# Designing a minibinder against a macro domain-containing protein

The target was a macro domain-containing protein from the Cyanobacteriota/Melainabacteria group.

Target sequence: MPQKQLYSTTLVLWLGDITQSTADAIINDASPNLTPVRGPNKTIFTAAGAPLVTECKKVIDHQGPLQPTQNCVTDAGLLKVKYIIHAVGPNWQGGNAGEEQLLGSTYTNALKTAADHAMSSVSITPLGIGDHARYPVEKSALVAVHAIEEFCRADERLKQIQFMISDSFVYSVFQKALTS

Starting binder sequence: SSRRGRRRRLERLLRRLRAADPEEAKRLAKEEAKRDGELAESFDALSGYDGTPEEDKRYYISMVIYLLRKL

This is the structural model for those sequences.
């Protein structure tokens, strides 16, 4: 099981289904309208069920769509975790529109939200790589590891961060990034 | 209001939903929503989703399970 100690936080890489997480929360790679999209996002909605759909609609009806780097917290419906942090990353536009900084902020803002909610552990799917945003997987993994390391250096409240990845190609990319 | 009565209605609905095809499931869910505000709210939220009839049935079931856990 690949892992890396980042100051007071353990970063763990896990080949598995994020809907089985028993962390304090999961961080979802969210669409701006908080609707299901193909991949881990849809898997989360399916497992959490209609309660998540209902709460997400309320959020969007109240405040409108989320912008890149923003996140919101919902109850987790039928999932074992108590909360879902829905994090919206940048749309990939070739790499010259500040996407690297935006994706980094997407990670650090979501982790700060978790810590501010007194969470000690979170499980994360890779952010920004879903069909709604399409950040290149290899580049995203490097951004993710760097951003998480920077967060953990400055903020020691999270004790464990679990990347839970079900796609074996994406897993292998993140495994290489973690061990570089 | 009778929590015990609501529980029995939701348990019956769950059994019926599991046995029904997607069109019958939609009818059953809509009928129970007439007397259950949380189901009505959830059904309204689902009307905005581009789900298949089979996915909608799964969501009806998930909402009933969720409500039963809260009782």
């Amino acid at each position: 099981m690949p892992q890396k100690q980042l100051y007071s936080t353990t970063l763990v890489l896990w080949l598995g289904d994020i809907t089985q997480s028993t962390a304090d929360a999961i961080i979802n790679d969210a669409s701006p309208n908080l609707t299901p999209v193909r991949g881990p996002n849809k898997t989360i909605f399916t497992a959490a069920g209609a309660p998540l759909v209902t709460e997400c609609k309320k959020v969007i009806d109240h405040q409108g769509p989320l912008q890149p780097t923003q996140n919101c917290v919902t109850d987790a419906g039928l999932l074992k975790v108590k909360y879902i942090i829905h994090a919206v990353g940048p749309n990939w536009q070739g790499g010259n529109a500040g996407e690297e900084q935006l994706l980094g902020s997407t990670y650090t803002n979501a982790l700060k939200t978790a810590a501010d909610h007194a969470m000690s552990s979170v499980s994360i799917t890779p952010l920004g790589i879903g069909d709604h945003a399409r950040y290149p997987v290899e580049k995203s993994a490097l951004v993710a590891v760097h951003a998480i390391e920077e967060f953990c250096r400055a903020d020691e409240r999270l004790k464990q961060i679990q990347f839970m990845i079900s796609d074996s190609f994406v897993y292998s990319v993140f495994q290489k990034a973690l061990t570089s | 209001s009778s929590r015990r009565g609501r529980r029995r209605r939701l348990e019956r609905l769950l059994r019926r939903l599991r046995a029904a095809d997607p069109e019958e499931a939609k009818r059953l869910a809509k009928e129970e929503a007439k007397r259950d505000g949380e189901l009505a709210e959830s059904f309204d939220a689902l009307s905005g989703y581009d789900g298949t009839p089979e996915e909608d049935k799964r969501y009806y079931i998930s909402m009933v399970i969720y409500l039963l856990r809260k009782l």

None of these binders was made or assayed, so every structure and binding effect is a prediction.

## Helices 3 and 4

The first candidate put glutamate in place of Asp44, in the binder's helix 3, and histidine in place of Arg69, in helix 4. Predicted affinity fell sharply, so the starting design remained the template. Asp44 had grazed target Lys57, and Arg69 had rested against target Leu78. Histidine may have lacked arginine's reach, but the candidate could not be placed reliably on the target, and neither mutation could be singled out.

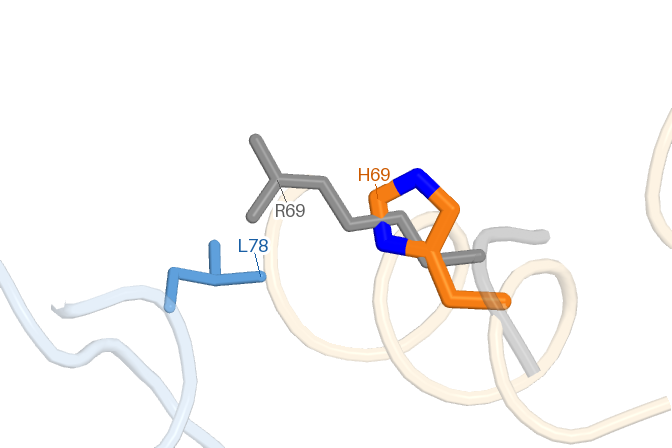
Histidine (orange) in place of binder Arg69 (gray), with target Leu78 in blue. Each close-up shows one of several predicted models, with close polar atoms joined by dashes; the text counts only contacts that most of the models share.

Glycine in place of Ala45, in helix 3, and leucine in place of Tyr66, in helix 4, were together predicted to be highly deleterious. Ala45 had touched target Lys57, while Tyr66 had covered target Pro51 and Gly77. No dependable binding arrangement emerged. Glycine could have loosened the helix, and leucine could have been a poor substitute for a broad, flat ring.

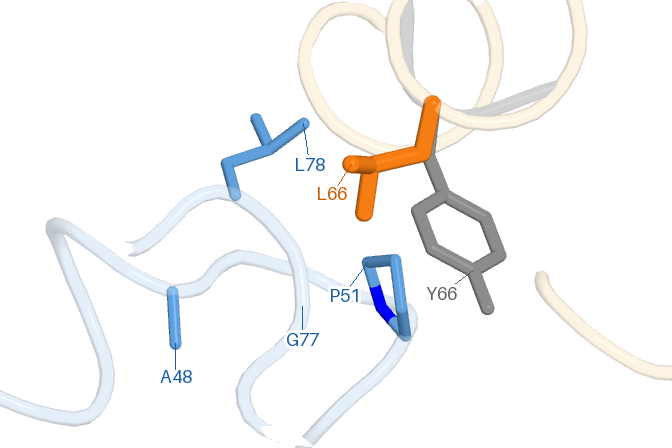
Leucine in place of binder Tyr66, overlaid on the template's pose near target Pro51, Gly77 and Leu78.

With glutamate in place of Tyr59 and lysine in place of Arg69, both in helix 4, predicted affinity was much lower. Tyr59 had lain across target Gly49, Ala50 and Val53, a nonpolar patch likely to disfavor a charge. Lysine preserved the charge of Arg69, though perhaps not its fit against target Leu78. The complex was too uncertain to reveal new contacts.

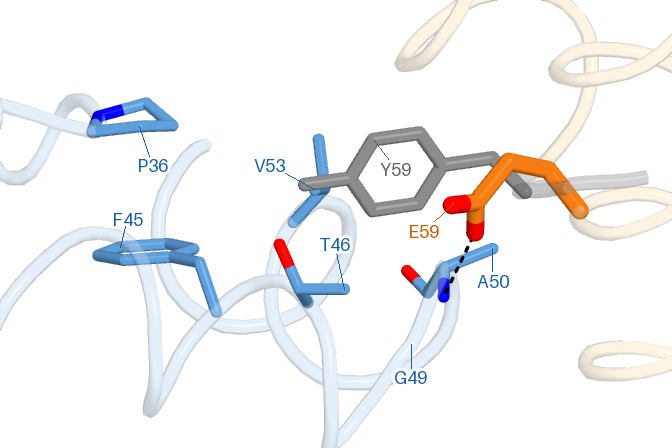
Glutamate in place of binder Tyr59, near target Gly49, Ala50 and Val53.

Next came arginine in place of Lys30, in helix 2, and glycine in place of Arg58, in helix 4. Predicted affinity increased, and both mutations entered the template. Position 30 had no lasting target contact before or after, and glycine gave up Arg58's faint contact with target Thr46. The contacts did not explain the gain.

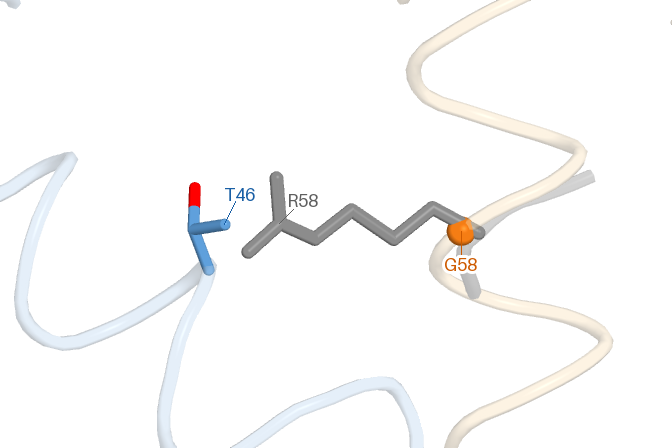
Glycine in place of binder Arg58, with target Thr46.

## The loop and its flanking helices

Aspartate in place of Tyr49, in the loop between helices 3 and 4, was predicted to be very harmful. In the template, this tyrosine had hydrogen-bonded to the backbone of target Leu34 and nestled against target Thr35, Pro36 and Val53. With aspartate, the binder had no convincing placement. A short, charged side chain probably could neither span that distance nor cover the largely nonpolar surface.

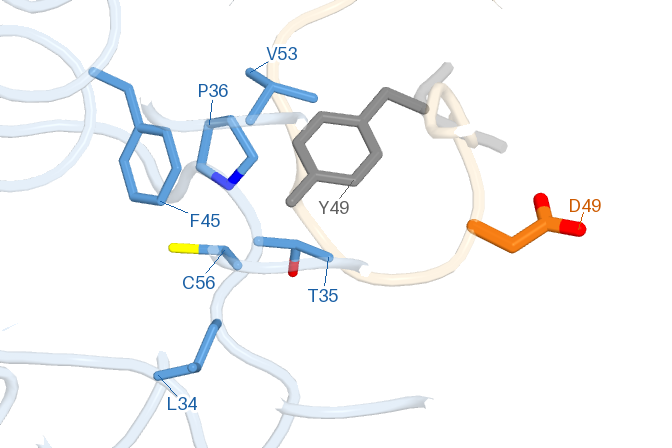
Aspartate in place of binder Tyr49, overlaid on the template's pose near target Leu34, Thr35, Pro36 and Val53.

Glutamine in place of Ala45, combined with threonine in place of Tyr66, greatly decreased predicted affinity. Alanine had sat against target Lys57, and tyrosine against target Pro51, Gly77 and Leu78; where their replacements lay was uncertain. Glutamine may have crowded a close approach, while threonine offered less surface and generally suits helices poorly.

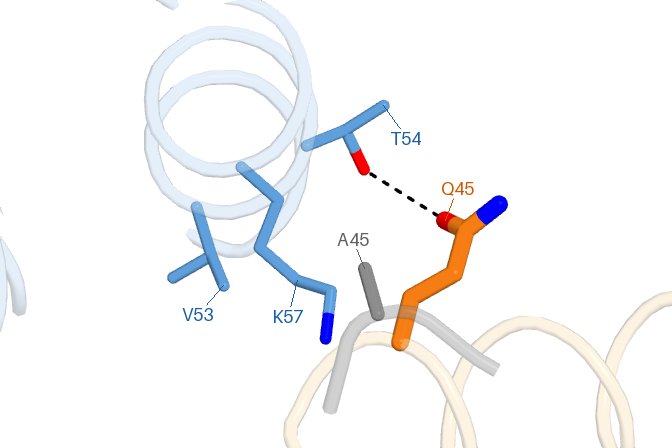
Glutamine in place of binder Ala45, with target Val53, Thr54 and Lys57.

## Around and behind the binding face

Leucine in place of Asp56, in helix 4, was predicted to be beneficial and was carried forward. Neither side chain consistently touched the target. Leucine favors helices more than aspartate does, so it may have steadied the helix bearing binder Tyr59 and Tyr66, although the contacts offered no evidence for this.

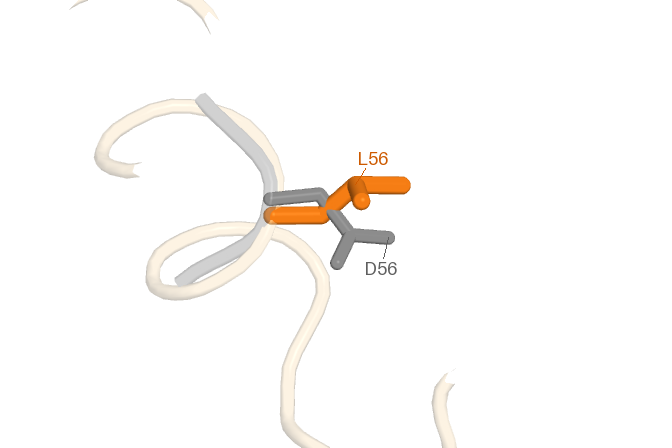
Leucine in place of binder Asp56, with no target residue close enough to draw.

With methionine in place of Arg6, in helix 1, predicted affinity decreased, and the template kept its arginine. Neither residue engaged the target, but elsewhere binder Glu41 lost its packing against target Thr54. Any effect of removing the charge was presumably indirect, and that lost contact was not necessarily the cause.

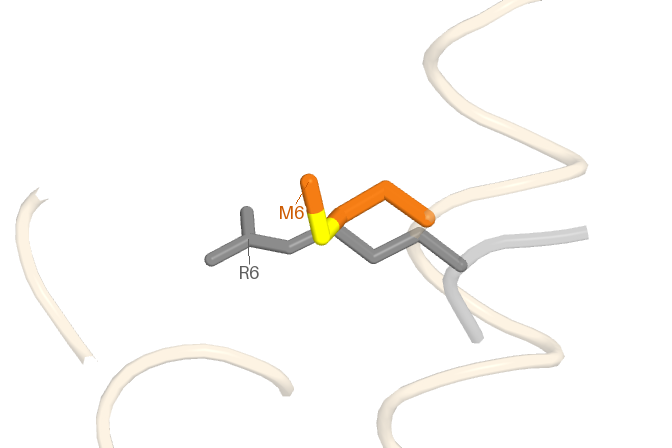
Methionine in place of binder Arg6, with no target residue nearby.

Another candidate carried arginine in place of Ser2, in helix 1, and phenylalanine in place of Ala29, in helix 2. Predicted affinity was higher, and this became the template. Neither position held a target contact before or after. However, binder Asp44 gained a salt bridge to target Lys57 and binder Ala45 reached target Val53, suggesting that helix 3 had settled differently. Binder Glu41 again left target Thr54, so that loss was compatible with improvement.

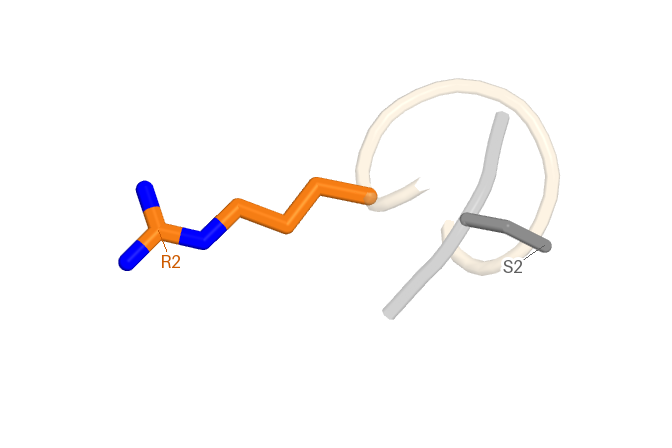
Arginine in place of binder Ser2, with no target residue in range.

## The central patch and its charged rim

Phenylalanine in place of Tyr49, in the loop, and glutamate in place of Ser62, in helix 4, were predicted to be strongly deleterious. The loop's ring moved from target Pro36 to Val53. Glutamate retained serine's hydrogen bond to the backbone of target Ala50, but leaned on target Leu78 instead of Gly49. Binder Ala45 and Leu46 lost target Val53, and Asp44's salt bridge broke. The larger residue at 62, the missing hydroxyl at 49, or both may have displaced helix 3.

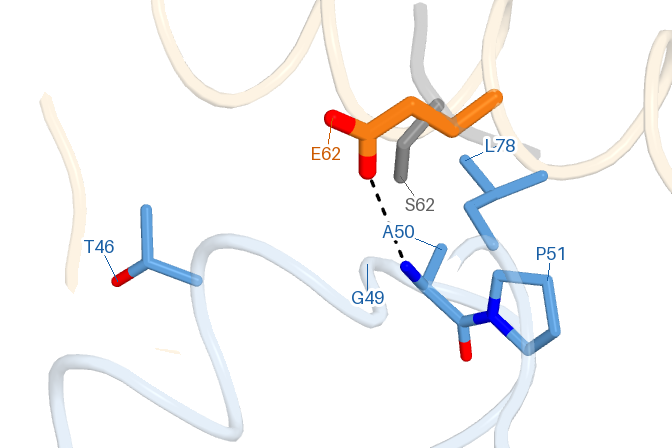
Glutamate in place of binder Ser62, near target Gly49, Ala50 and Leu78.

Glutamate in place of Asp44 with serine in place of Ala45 was predicted to be neutral, leaving the template unchanged. Glutamate lost the bridge to target Lys57. Serine gave up alanine's contacts with target Val53 and Lys57, but stayed against Thr54 and hydrogen-bonded to it. Elsewhere, binder Glu41 and Ile65 gained packing while Tyr49 and Tyr59 lost some, so gains and losses may have cancelled.

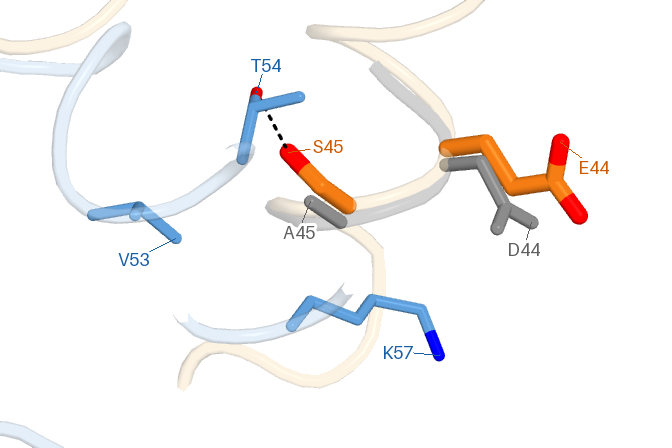
Serine in place of binder Ala45 and glutamate in place of Asp44, with target Val53, Thr54 and Lys57.

Leucine in place of Glu55, in helix 4, lowered predicted affinity. Glutamate had formed a salt bridge with target Lys42, whereas leucine found no stable partner. Binder Tyr59 also slipped off target Phe45. Because this mutation came alone, it argued for a negative charge at this part of the rim.

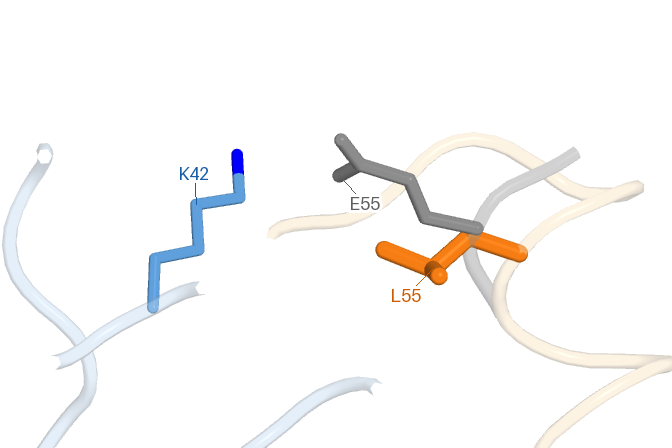
Leucine in place of binder Glu55, with target Lys42.

Aspartate in place of Glu41, in helix 3, was predicted to be harmless, though it was not carried forward. The shorter acid preserved the salt bridge to target Lys58 and also lay against that lysine, while binder Tyr59 lost target Thr46. Charge apparently mattered more than length here.

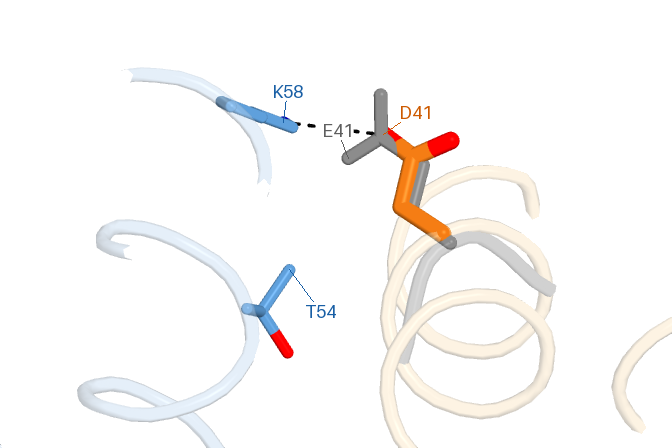
Aspartate in place of binder Glu41, with target Thr54 and Lys58.

## The nonpolar contacts and the scaffold behind them

With leucine in place of Ala45 and phenylalanine in place of Tyr66, predicted affinity was lower. Phenylalanine maintained the contacts with target Pro51, Gly77 and Leu78. Leucine traded target Val53 for Lys58, binder Asp44 lost its salt bridge, and binder Tyr59 left target Phe45 and Thr46. New packing by binder Glu41, Leu46 and Ile65 evidently did not compensate. Bulk at 45 may have shifted the interface, but the lost hydroxyl could also have mattered.

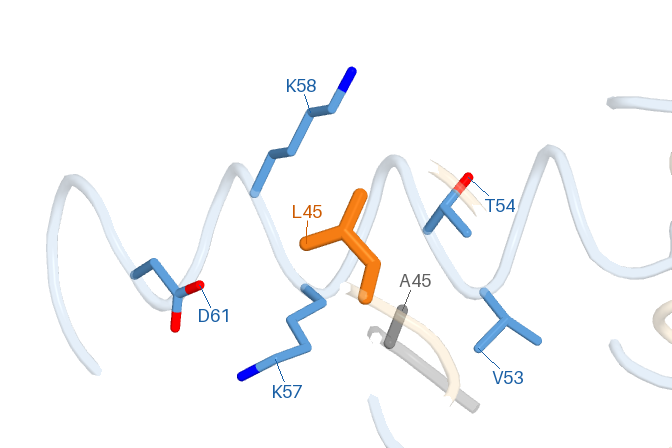
Leucine in place of binder Ala45, near target Val53, Thr54, Lys57 and Lys58.

Glutamine in place of Leu46, in helix 3, was paired with phenylalanine in place of Tyr49. Predicted affinity decreased steeply. Leu46 had touched target Val53 and Tyr49 target Pro36, but neither replacement held on to the target. The salt bridges of binder Asp44 and Glu55 also vanished, although Tyr66 gained a hydrogen bond to target Asp75. A polar amide probably suited the valine poorly, but its effect could not be separated from that of the loop mutation.

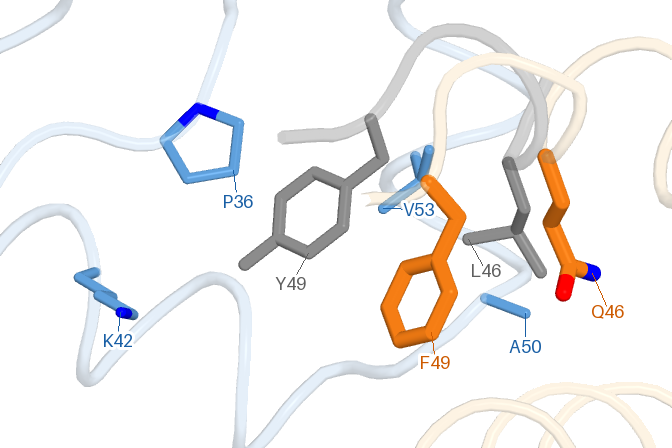
Glutamine in place of binder Leu46 and phenylalanine in place of Tyr49, near target Pro36 and Val53.

Alanine in place of Gly5, in helix 1, left predicted affinity about the same, and the template kept glycine. Neither residue made a persistent target contact. Alanine usually stabilizes a helix relative to glycine, but any such effect did not show in the predicted binding.

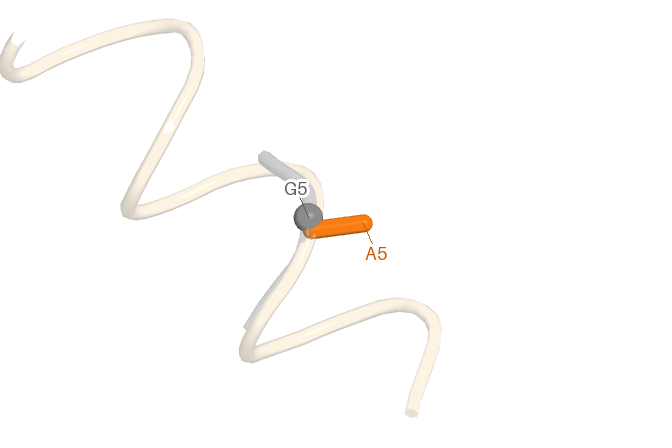
Alanine in place of binder Gly5, with no target residue near enough to show.

Phenylalanine in place of Tyr59 and methionine in place of Tyr66 were jointly predicted to be harmful. Phenylalanine still covered target Thr46, Gly49, Ala50 and Val53 but lost Phe45. Methionine met the same target residues as Tyr66, and binder Leu46 gained target Ala50. Nonpolar replacements thus preserved most of the footprint, though perhaps with a poorer fit than the tyrosines provided.

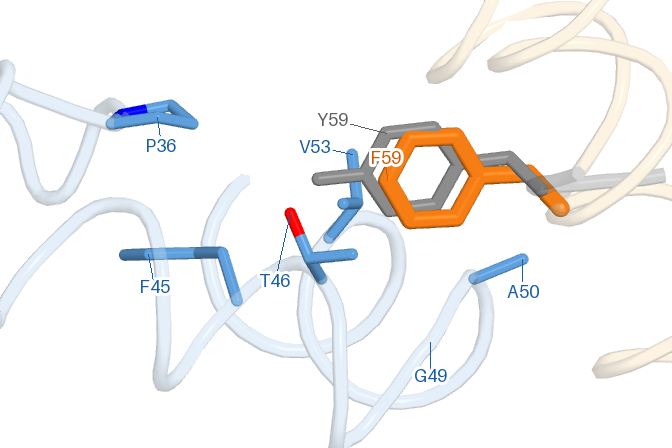
Phenylalanine in place of binder Tyr59, near target Phe45, Thr46, Ala50 and Val53.

For glutamate in place of Tyr49 with tryptophan in place of Tyr59, predicted affinity was far lower. Glutamate touched target Val53 instead of Pro36, while tryptophan kept target Gly49, Ala50 and Val53 but lost Phe45 and Thr46. Despite added packing along helix 3, binder Glu55 lost its salt bridge and Ser62 left target Gly49. The acid at 49 recalled the earlier aspartate, though the larger ring may also have displaced helix 4.

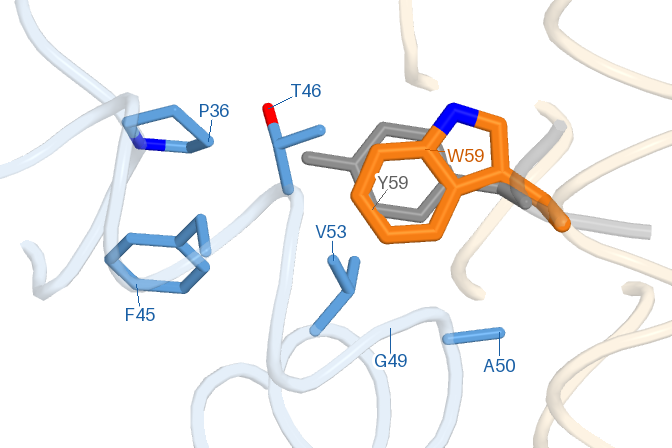
Tryptophan in place of binder Tyr59, near target Phe45, Thr46, Gly49 and Val53.

## The whole interface

The best design was the template carrying arginine in place of Ser2, phenylalanine in place of Ala29, arginine in place of Lys30, leucine in place of Asp56 and glycine in place of Arg58. Its predicted affinity was far higher than that of the starting design, and its interface was modelled with confidence.

Final binder sequence: SRRRGRRRRLERLLRRLRAADPEEAKRLFREEAKRDGELAESFDALSGYDGTPEELKGYYISMVIYLLRKL

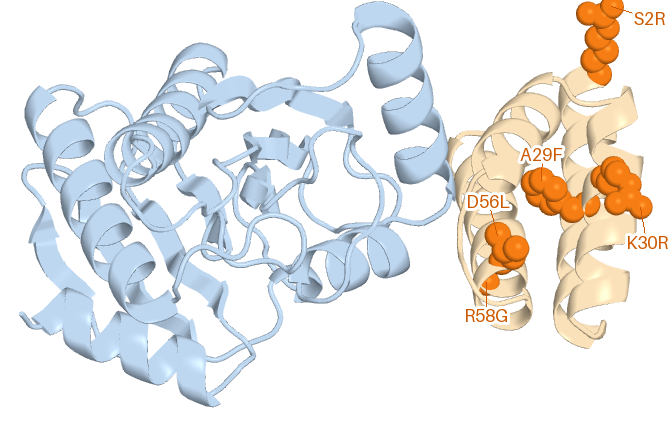
The final complex, with the target pale blue, the binder pale orange and side chains that differ from the start as orange spheres.

The predictions favored a nonpolar center bordered by acids. On the binder, Tyr49 met target Pro36, Tyr59 covered the target patch of Phe45, Thr46, Gly49, Ala50 and Val53, and Tyr66 lay over target Pro51, Gly77 and Leu78. Every candidate that replaced one of these tyrosines had lower predicted affinity, although only Tyr49 was mutated alone. Binder Leu46 added packing against target Val53, Met63 against target Ala50 and Pro51, and Arg69 against target Leu78.

Small side chains appeared to suit the close approaches: alanine or perhaps serine at binder position 45, and serine at 62, bonded to the backbone of target Ala50. At the rim, the predictions favored binder Glu55 opposite target Lys42 and accepted either acid at 41 opposite target Lys58. The bridge from binder Asp44 to target Lys57 seemed more replaceable.

The predictions argued against an acid at binder position 49 or removing the acid at 55 and, less certainly, against charge at 59, a polar residue at 46 or bulk at 45 and 62. Every gain came from positions without lasting target contacts, so the favored approach was to preserve the binding face and vary the helices that supported it.